Redesigning a nanobody against a Fictibacillus YjfA family protein

The starting design was a nanobody that sat against several strands and neighbouring loops of a YjfA family protein from Fictibacillus, using all three CDRs and part of its framework. All structures and outcomes described here came from computational prediction rather than measurement, and may not reflect real binding.

Target sequence: MRWSTGCSKDARTVRSVDIVCEETDLVRGEVYIRHSNKCHASWAQVYFGFPLEKGETGNAEIRQFDSHKIFMRLYDCASPGGNGKVSPGQLSCYSAMVNNPAGNYARAQGVWSKNGIYFWGFGNTSYY

Starting nanobody: EVQLVESGGGLVQAGGSLRLSCVASGITDGLLNMAWYRQPPGNERDWVATIVNDNTYYADSVKGRFTVSRDNAKNTLYLQMNSLEPEDTATYYCWDIDNGIWGQGTLVTVSS

Backbone model:
Amino acid sequence: MRWSTGCSKDARTVRSVDIVCEETDLVRGEVYIRHSNKCHASWAQVYFGFPLEKGETGNAEIRQFDSHKIFMRLYDCASPGGNGKVSPGQLSCYSAMVNNPAGNYARAQGVWSKNGIYFWGFGNTSYY
Amino acid sequence: EVQLVESGGGLVQAGGSLRLSCVASGITDGLLNMAWYRQPPGNERDWVATIVNDNTYYADSVKGRFTVSRDNAKNTLYLQMNSLEPEDTATYYCWDIDNGIWGQGTLVTVSS
């Protein structure tokens, strides 16, 4: 089977959740699961409301599960196929794709890191 | 292919209002994750406002005066600008965060 480079062309958002700092209740942005039926693939994408500042990073993590919800793999924006973690001045990034045909599952996690604390803010989607 | 076209700019006196539009084509999920930037003459592009899903965010310099919204039936992003000041003079750009695509910009000039 050949996968097209056009997987993003039929992509849709199938899950979303706020990225929240629990100490401040600040909603920093959103994390999405994006899915291509054509490619049977899912990935995570984050969008921050404010451009990140110095000392901050952002990440989108996609977790792949089999039909029994057993964890298989994790990719993030820094994985090959992603476009790199969100750096200061930027608003978004996307993770590499995981295979997600019917009967399998994925979950996404959005991460806002600040001052060396990886989970300064976060959000976790339900399974797709 | 996604394309963005801004409009609604013009010359306005201080204290006045303008509504900018950004019409999008080639969008599959609507205008969920969009931003407005502006470039004052001779300066770098500055962030103005962001809409992510249903959440809106504003730069301190425009908070309370500008409102971002969208109408997905028309594939249009709006920036309502009230109480305009001469320092709001700039070329305004919409930006599709998903595709990394800028519009061509619309010039706003605020005179004293």

Residues are numbered sequentially along each chain, without an antibody numbering scheme, and belong to the binder unless marked as the target's. CDR1 reached target Arg12, Tyr32, Arg34 and Tyr47. CDR2 lay across target Val27, Glu30, Gly49 and Phe50, while framework Trp47 rested on target Phe50 and Pro51. In CDR3, Trp95, Ile97 and Asp98 covered target Tyr47 and Leu91.

The first variant combined Asp29Trp, Leu32His and Asn33Phe in CDR1 with Tyr57Ile in CDR2. Asp29 had formed a salt bridge with target Arg34, Leu32 had grazed target Tyr32, and Asn33 and Tyr57 had hydrogen-bonded to target Tyr32 and the target Val27 backbone, respectively. The prediction suggested far poorer binding than for the starting design, with no reliable pose. Removing so many polar partners may have been too much, but no single substitution could be blamed.

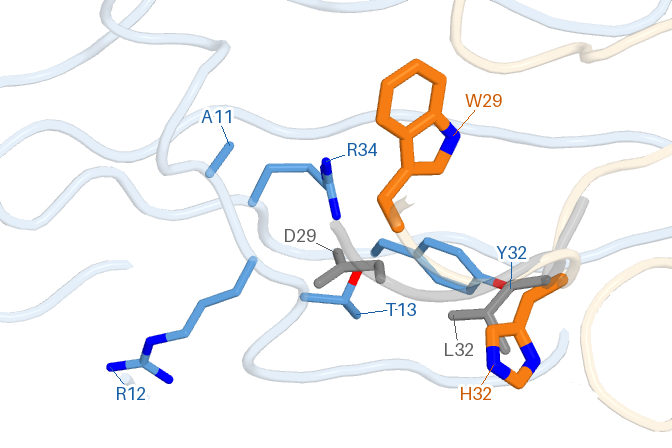
Asp29Trp and Leu32His laid onto the earlier pose near target Arg12, Tyr32 and Arg34, with old side chains gray, new ones orange and target residues blue. In every panel, a dashed line is a polar contact in that particular model; some don't hold up in repeat predictions, and the text doesn't count them.

Val52Leu lengthened a CDR2 side chain that lay against target Glu30 and Tyr47. Predicted affinity was about level with the starting design, which was retained. Leucine touched target Tyr47 and Phe48 instead, apparently trading one contact for another of similar worth.

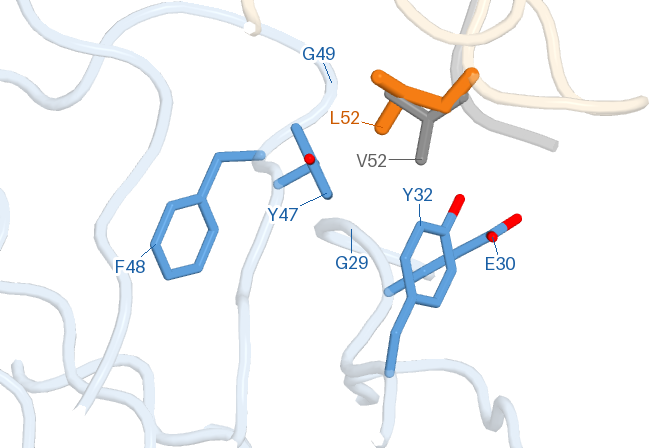
Val52Leu beside target Glu30, Tyr47 and Phe48.

Ala35Lys replaced a small CDR1 residue that only brushed target Leu91. This variant seemed, in the model, to bind less strongly than the starting design, and its placement was uncertain. A long, charged side chain probably suited neither the space nor the hydrophobic neighbour.

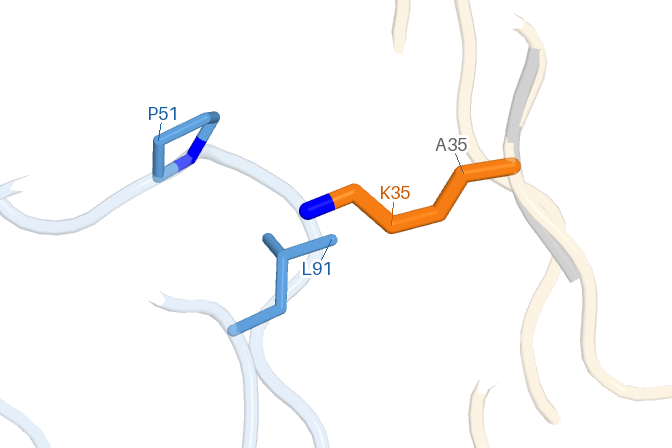
Ala35Lys laid onto the earlier pose near target Pro51 and Leu91.

Ile97Arg and Asp98Arg changed CDR3, where Ile97 had rested on target Tyr47 and Leu91 and Asp98 had hydrogen-bonded to target Tyr47. The computed verdict was strongly detrimental, and no dependable complex emerged. The pair would have brought positive charge to a largely hydrophobic patch near target Arg34, a plausible mismatch.

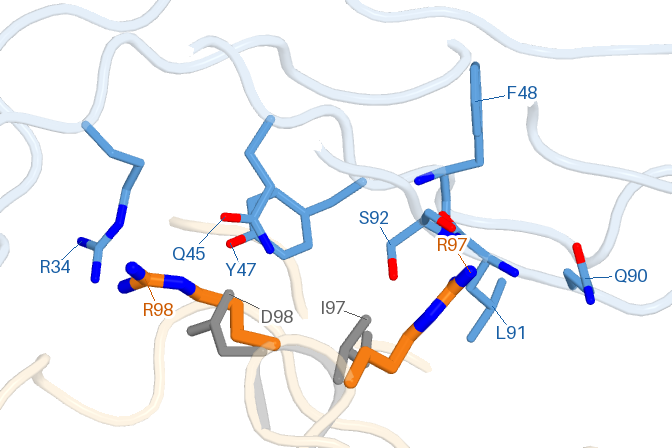
Ile97Arg and Asp98Arg laid onto the earlier pose near target Arg34, Tyr47 and Leu91.

Thr28Tyr altered a CDR1 residue that skimmed target Lys9 and Ala11, and Asn55Ser shortened a CDR2 residue hydrogen-bonded to target Glu30. Together they were predicted to weaken binding greatly, leaving the pose unresolved. Serine may have fallen short of the glutamate, though the bulky tyrosine could also have contributed.

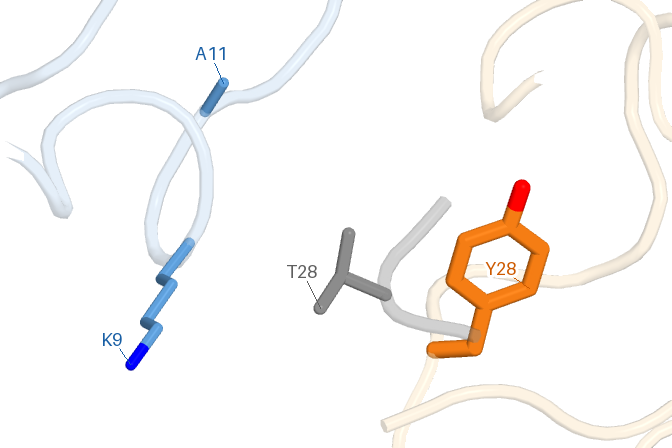
Thr28Tyr laid onto the earlier pose near target Lys9 and Ala11.

Val52Leu was next paired with Asn53Phe, changing neighbours that both lay against target Glu30. Modelling suggested much poorer binding and gave no trustworthy pose. Since Val52Leu alone had been neutral, suspicion fell on the phenylalanine, a large nonpolar ring beside a carboxylate.

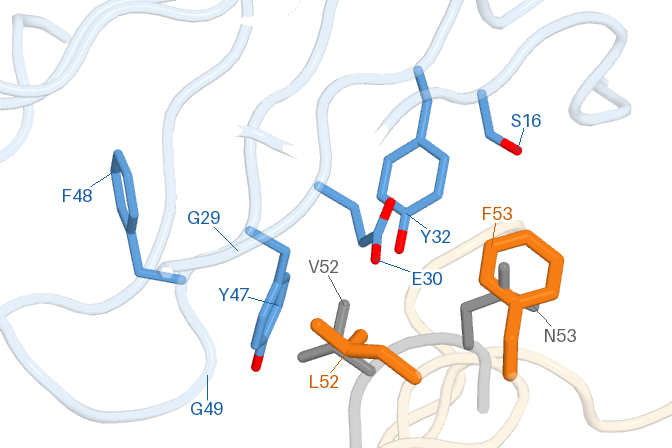
Val52Leu and Asn53Phe near target Glu30, Tyr32 and Tyr47.

Thr50Asn and Tyr57Asn changed CDR2 residues that had hydrogen-bonded to the backbone of target Gly49 and Val27, respectively, with Tyr57 also covering target Gly49 and Phe50. Expected affinity fell far below that of the starting design, and the nanobody could not be placed with confidence. Asparagine can form hydrogen bonds, but probably could not replace the broad face of a ring.

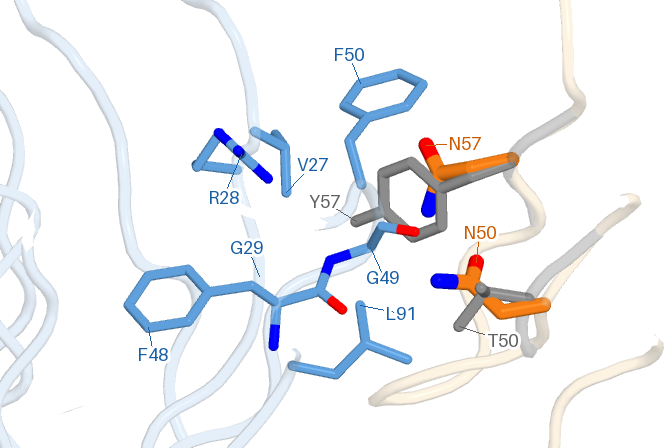
Thr50Asn and Tyr57Asn laid onto the earlier pose near target Val27, Gly49 and Phe50.

Asn55Gly removed the side chain that hydrogen-bonded to target Glu30. The variant appeared to bind far less strongly in the prediction, with no settled pose. As a lone substitution, it showed that position 55 mattered, perhaps through side-chain contact or because glycine loosened the loop.

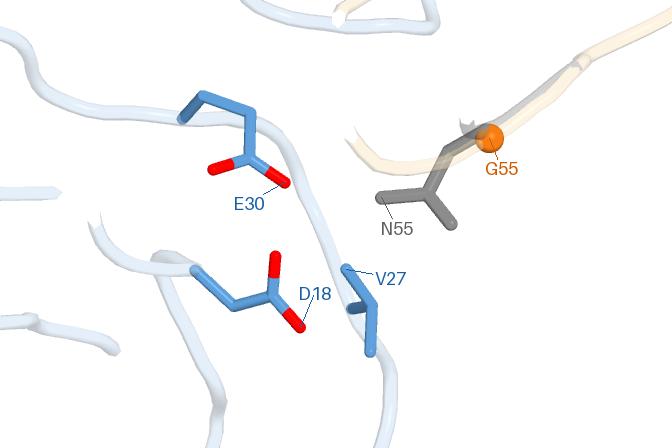
Asn55Gly laid onto the earlier pose near target Asp18, Val27 and Glu30.

Leu32Thr and Asn55His changed the residue grazing target Tyr32 and, again, the partner of target Glu30. The pair was predicted to be highly beneficial, and this became the best design so far. His55 hydrogen-bonded to target Asp18 and lay against both it and target Val27, while Asn53 gained a hydrogen bond to target Glu30. Both acidic residues thus had partners. Thr32 still made little contact, so histidine was the likelier source of the gain, although it was not tested alone.

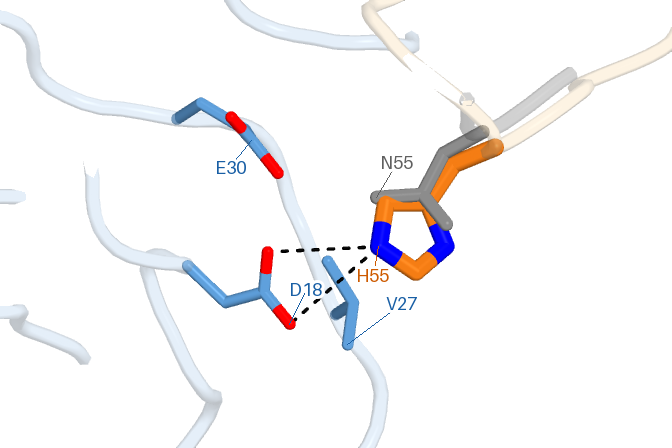
Asn55His beside target Asp18, Val27 and Glu30.

On this new background came Thr32Val, Asn33Phe, Tyr57Arg and Tyr58Asn. Thr32 and Tyr58 had only brushed target Tyr32 and Phe50, respectively, whereas Asn33 and Tyr57 had supplied both hydrogen bonds and packing. The set was expected to weaken binding severely and yielded no credible pose. Losing the ring over target Gly49 and Phe50 was one possible cause among several.

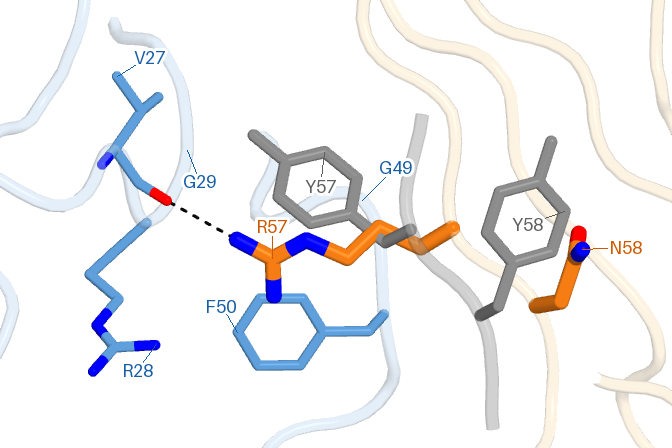
Tyr57Arg and Tyr58Asn near target Val27, Gly49 and Phe50.

Asn33Gly and Asp98Leu replaced residues that hydrogen-bonded to target Tyr32 and Tyr47, respectively, and that both touched the latter. The calculation pointed to far poorer binding than for the best design so far, without a reliable pose. Glycine may have left a gap against the tyrosines, but the pairing did not reveal what leucine itself did.

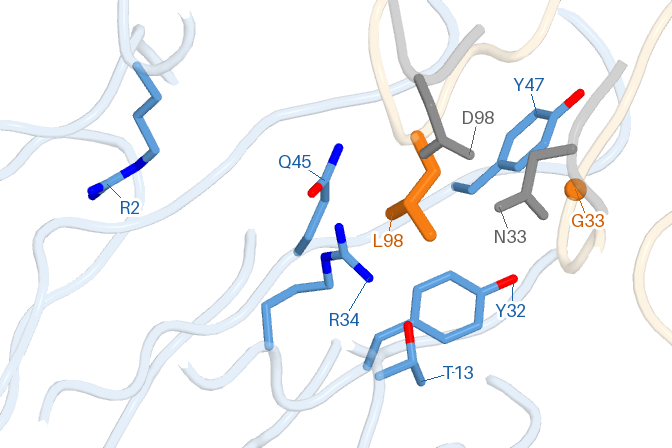
Asn33Gly and Asp98Leu near target Tyr32, Arg34 and Tyr47.

Tyr57Leu and Asp98Asn changed the ring over target Gly49 and Phe50 and the acidic partner of target Tyr47. Predicted affinity declined steeply, and the binding position was uncertain. Leucine kept hydrophobic character without a flat face, which may have mattered, though the lost charge at position 98 could not be excluded.

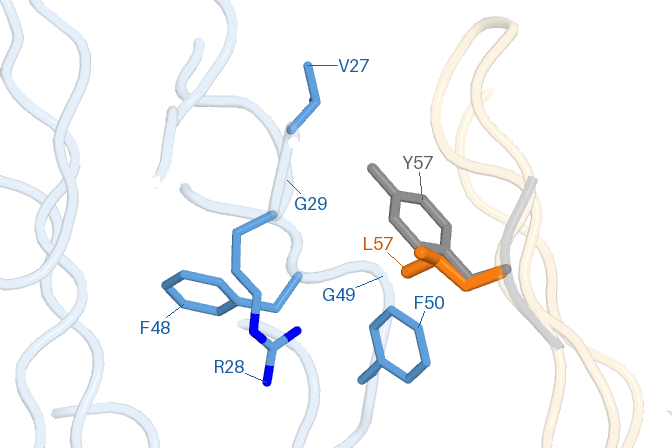
Tyr57Leu laid onto the earlier pose near target Val27, Gly49 and Phe50.

Asn33Thr and Thr50Leu altered the hydrogen-bond partners of target Tyr32 and of the target Gly49 backbone. The modelled variant seemed to bind much less strongly than the best design so far and had no convincing pose. Leucine lacks a hydroxyl and may have crowded the close approach to the target's glycine, although the effects were not separated.

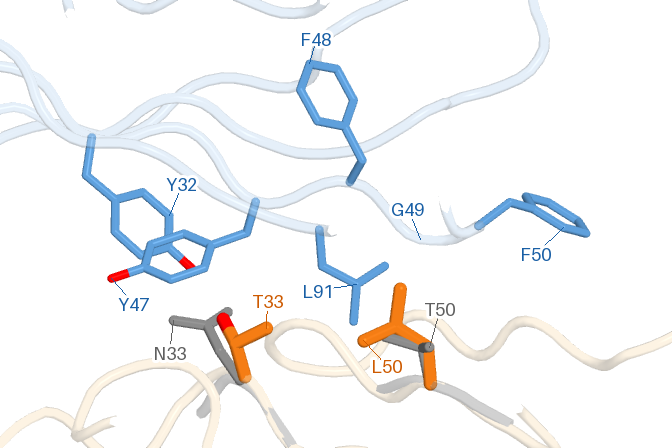
Asn33Thr and Thr50Leu laid onto the earlier pose near target Tyr32, Tyr47 and Gly49.

Asn33Gln added a methylene to the amide that lay against target Tyr32 and Tyr47. It was computed to be detrimental. Glutamine kept the same contacts, including the hydrogen bond to target Tyr32, but His55 lost its packing on target Asp18 and Tyr57 its bond to the target Val27 backbone. Accommodating this side chain may have shifted the nanobody at the expense of CDR2.

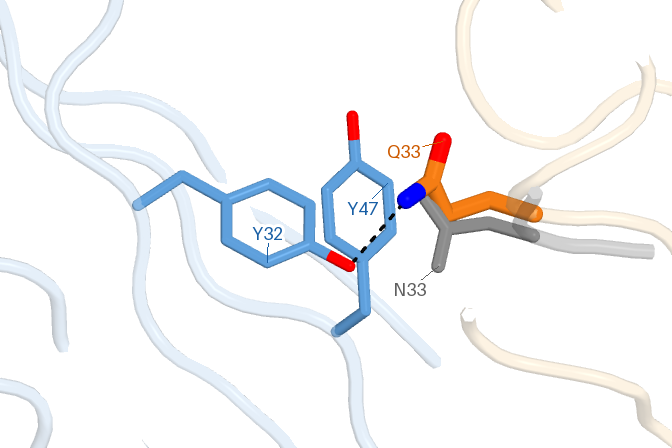
Asn33Gln beside target Tyr32 and Tyr47.

Asn33Met and Val52Phe enlarged residues that both touched target Tyr47, with Val52 also against target Glu30. They were predicted to weaken binding sharply, and no firm pose was found. Phenylalanine may have exceeded the room that had accepted leucine, but neither substitution was isolated.

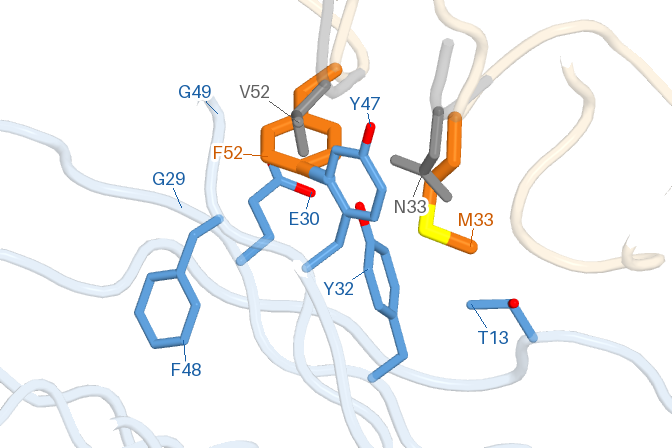
Asn33Met and Val52Phe near target Glu30, Tyr32 and Tyr47.

Asn33Asp and Asn53Ser replaced the amides bonded to target Tyr32 and Glu30. The model suggested far poorer binding and could not place the nanobody reliably. Burying a charge against the tyrosines, or shortening the reach to the glutamate, could each have been costly.

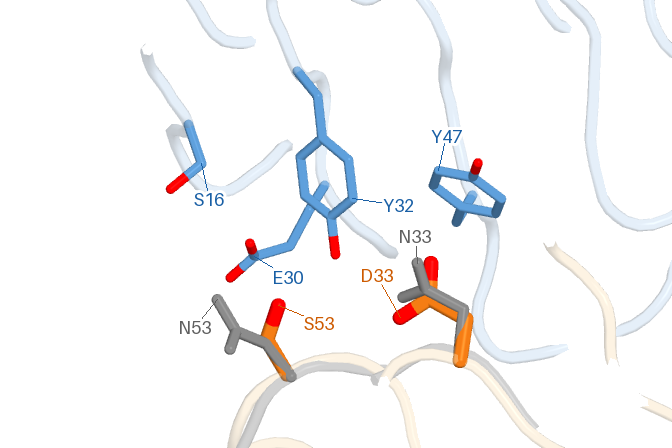
Asn33Asp and Asn53Ser laid onto the earlier pose near target Glu30, Tyr32 and Tyr47.

Tyr57Phe removed the hydroxyl bonded to the target Val27 backbone from the ring covering target Gly49 and Phe50. Predicted affinity improved on the best design so far, and the substitution was carried forward. Phe57 kept that packing and extended it to target Val27 and Arg28. The hydrogen bond was therefore dispensable, and the ring probably nestled closer without it. This fitted the poor results for isoleucine, asparagine, arginine and leucine here, though each had come with other changes.

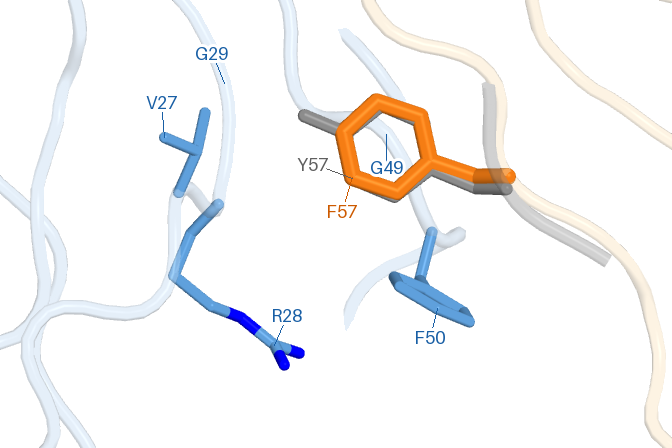
Tyr57Phe beside target Val27, Arg28, Gly49 and Phe50.

Asp29Glu lengthened the salt-bridge partner of target Arg34, and Asn33Trp enlarged the residue against target Tyr32 and Tyr47. The variant appeared, by prediction, to bind more strongly than the best design so far, and took its place. Glu29 kept the salt bridge and also packed against target Arg34. Trp33 preserved a hydrogen bond to target Tyr32 and touched both tyrosines and the arginine. Broader contact around that arginine may explain the gain, which belonged to the pair.

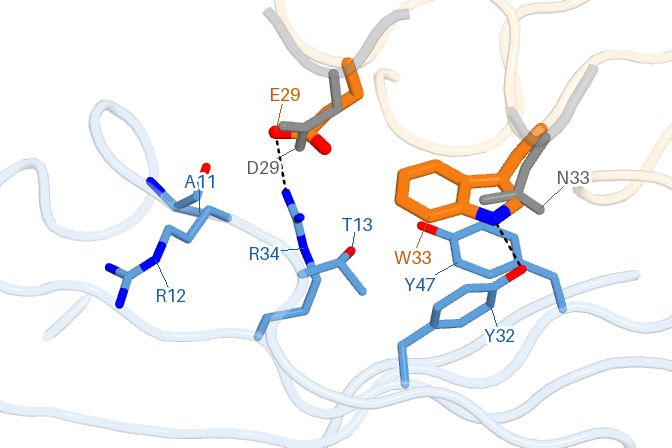
Asp29Glu and Asn33Trp near target Tyr32, Arg34 and Tyr47.

Thr32Asn, Trp33Val, Ile97Met and Asp98Leu were then made together. Thr32 had no lasting target contact, Trp33 spanned target Tyr32, Arg34 and Tyr47, Ile97 rested on target Tyr47 and Leu91, and Asp98 hydrogen-bonded to target Gln45 and Tyr47. The computed verdict was beneficial, and all four were kept. Asn32 remained without a steady contact, Val33 touched both target tyrosines, Met97 kept isoleucine's partners, and Leu98 lay against target Arg34 and Tyr47.

Elsewhere, Glu29 gained packing on target Arg12 and a hydrogen bond to the target Thr13 backbone, and Asn53 bonded to target Tyr32. Val52 lost touch with target Tyr47, as did His55 with target Glu30. A hydrophobic cluster around target Tyr47 may have outweighed the lost hydrogen bonds. Asp98Leu had fared badly alongside Asn33Gly, so its value may have depended on its neighbours.

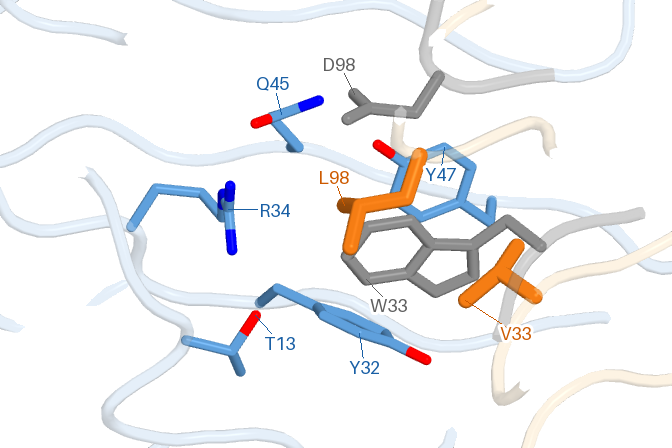
Trp33Val and Asp98Leu near target Tyr32, Arg34, Gln45 and Tyr47.

That variant was the best overall, with a confidently modelled interface and far better predicted binding than the start. Its net substitutions were Asp29Glu, Leu32Asn, Asn33Val, Asn55His, Tyr57Phe, Ile97Met and Asp98Leu.

Final nanobody: EVQLVESGGGLVQAGGSLRLSCVASGITEGLNVMAWYRQPPGNERDWVATIVNDHTFYADSVKGRFTVSRDNAKNTLYLQMNSLEPEDTATYYCWDMLNGIWGQGTLVTVSS

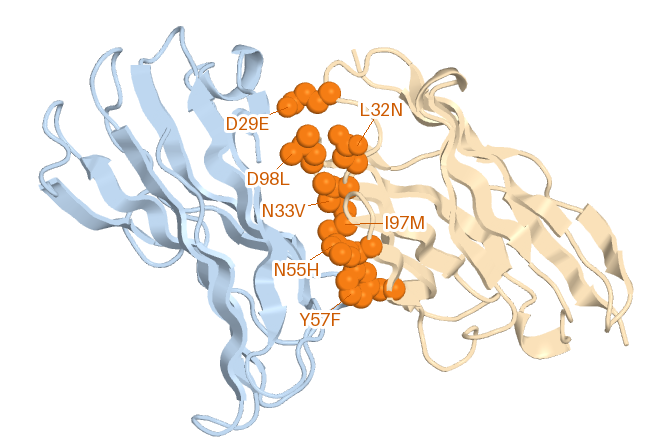
The whole final complex, with the target pale blue, the binder pale orange and side chains that differ from the start shown as orange spheres.

For this target, the predictions favored an acidic residue at binder position 29 facing target Arg34, and hydrogen-bonding side chains, Asn53 and His55, facing target Glu30 and Asp18. They favored a phenylalanine ring at 57 across target Val27 to Arg28 and Gly49 to Phe50, with Thr50 bonded to the target backbone, a modest aliphatic residue at 52, and the never-varied Trp47 on target Phe50 and Pro51. Around target Tyr32, Tyr47 and Leu91, they favored hydrophobic packing from positions 33, 97 and 98 in combination. Position 33 followed no simple size rule, since both tryptophan and valine appeared in improved designs.

The predictions argued most directly against lysine at 35, glycine at 55 and glutamine at 33. On evidence from combined substitutions only, they also disfavored arginines at 97 and 98, phenylalanine at 52 or 53, replacing Thr50, and giving up the aromatic ring at 57.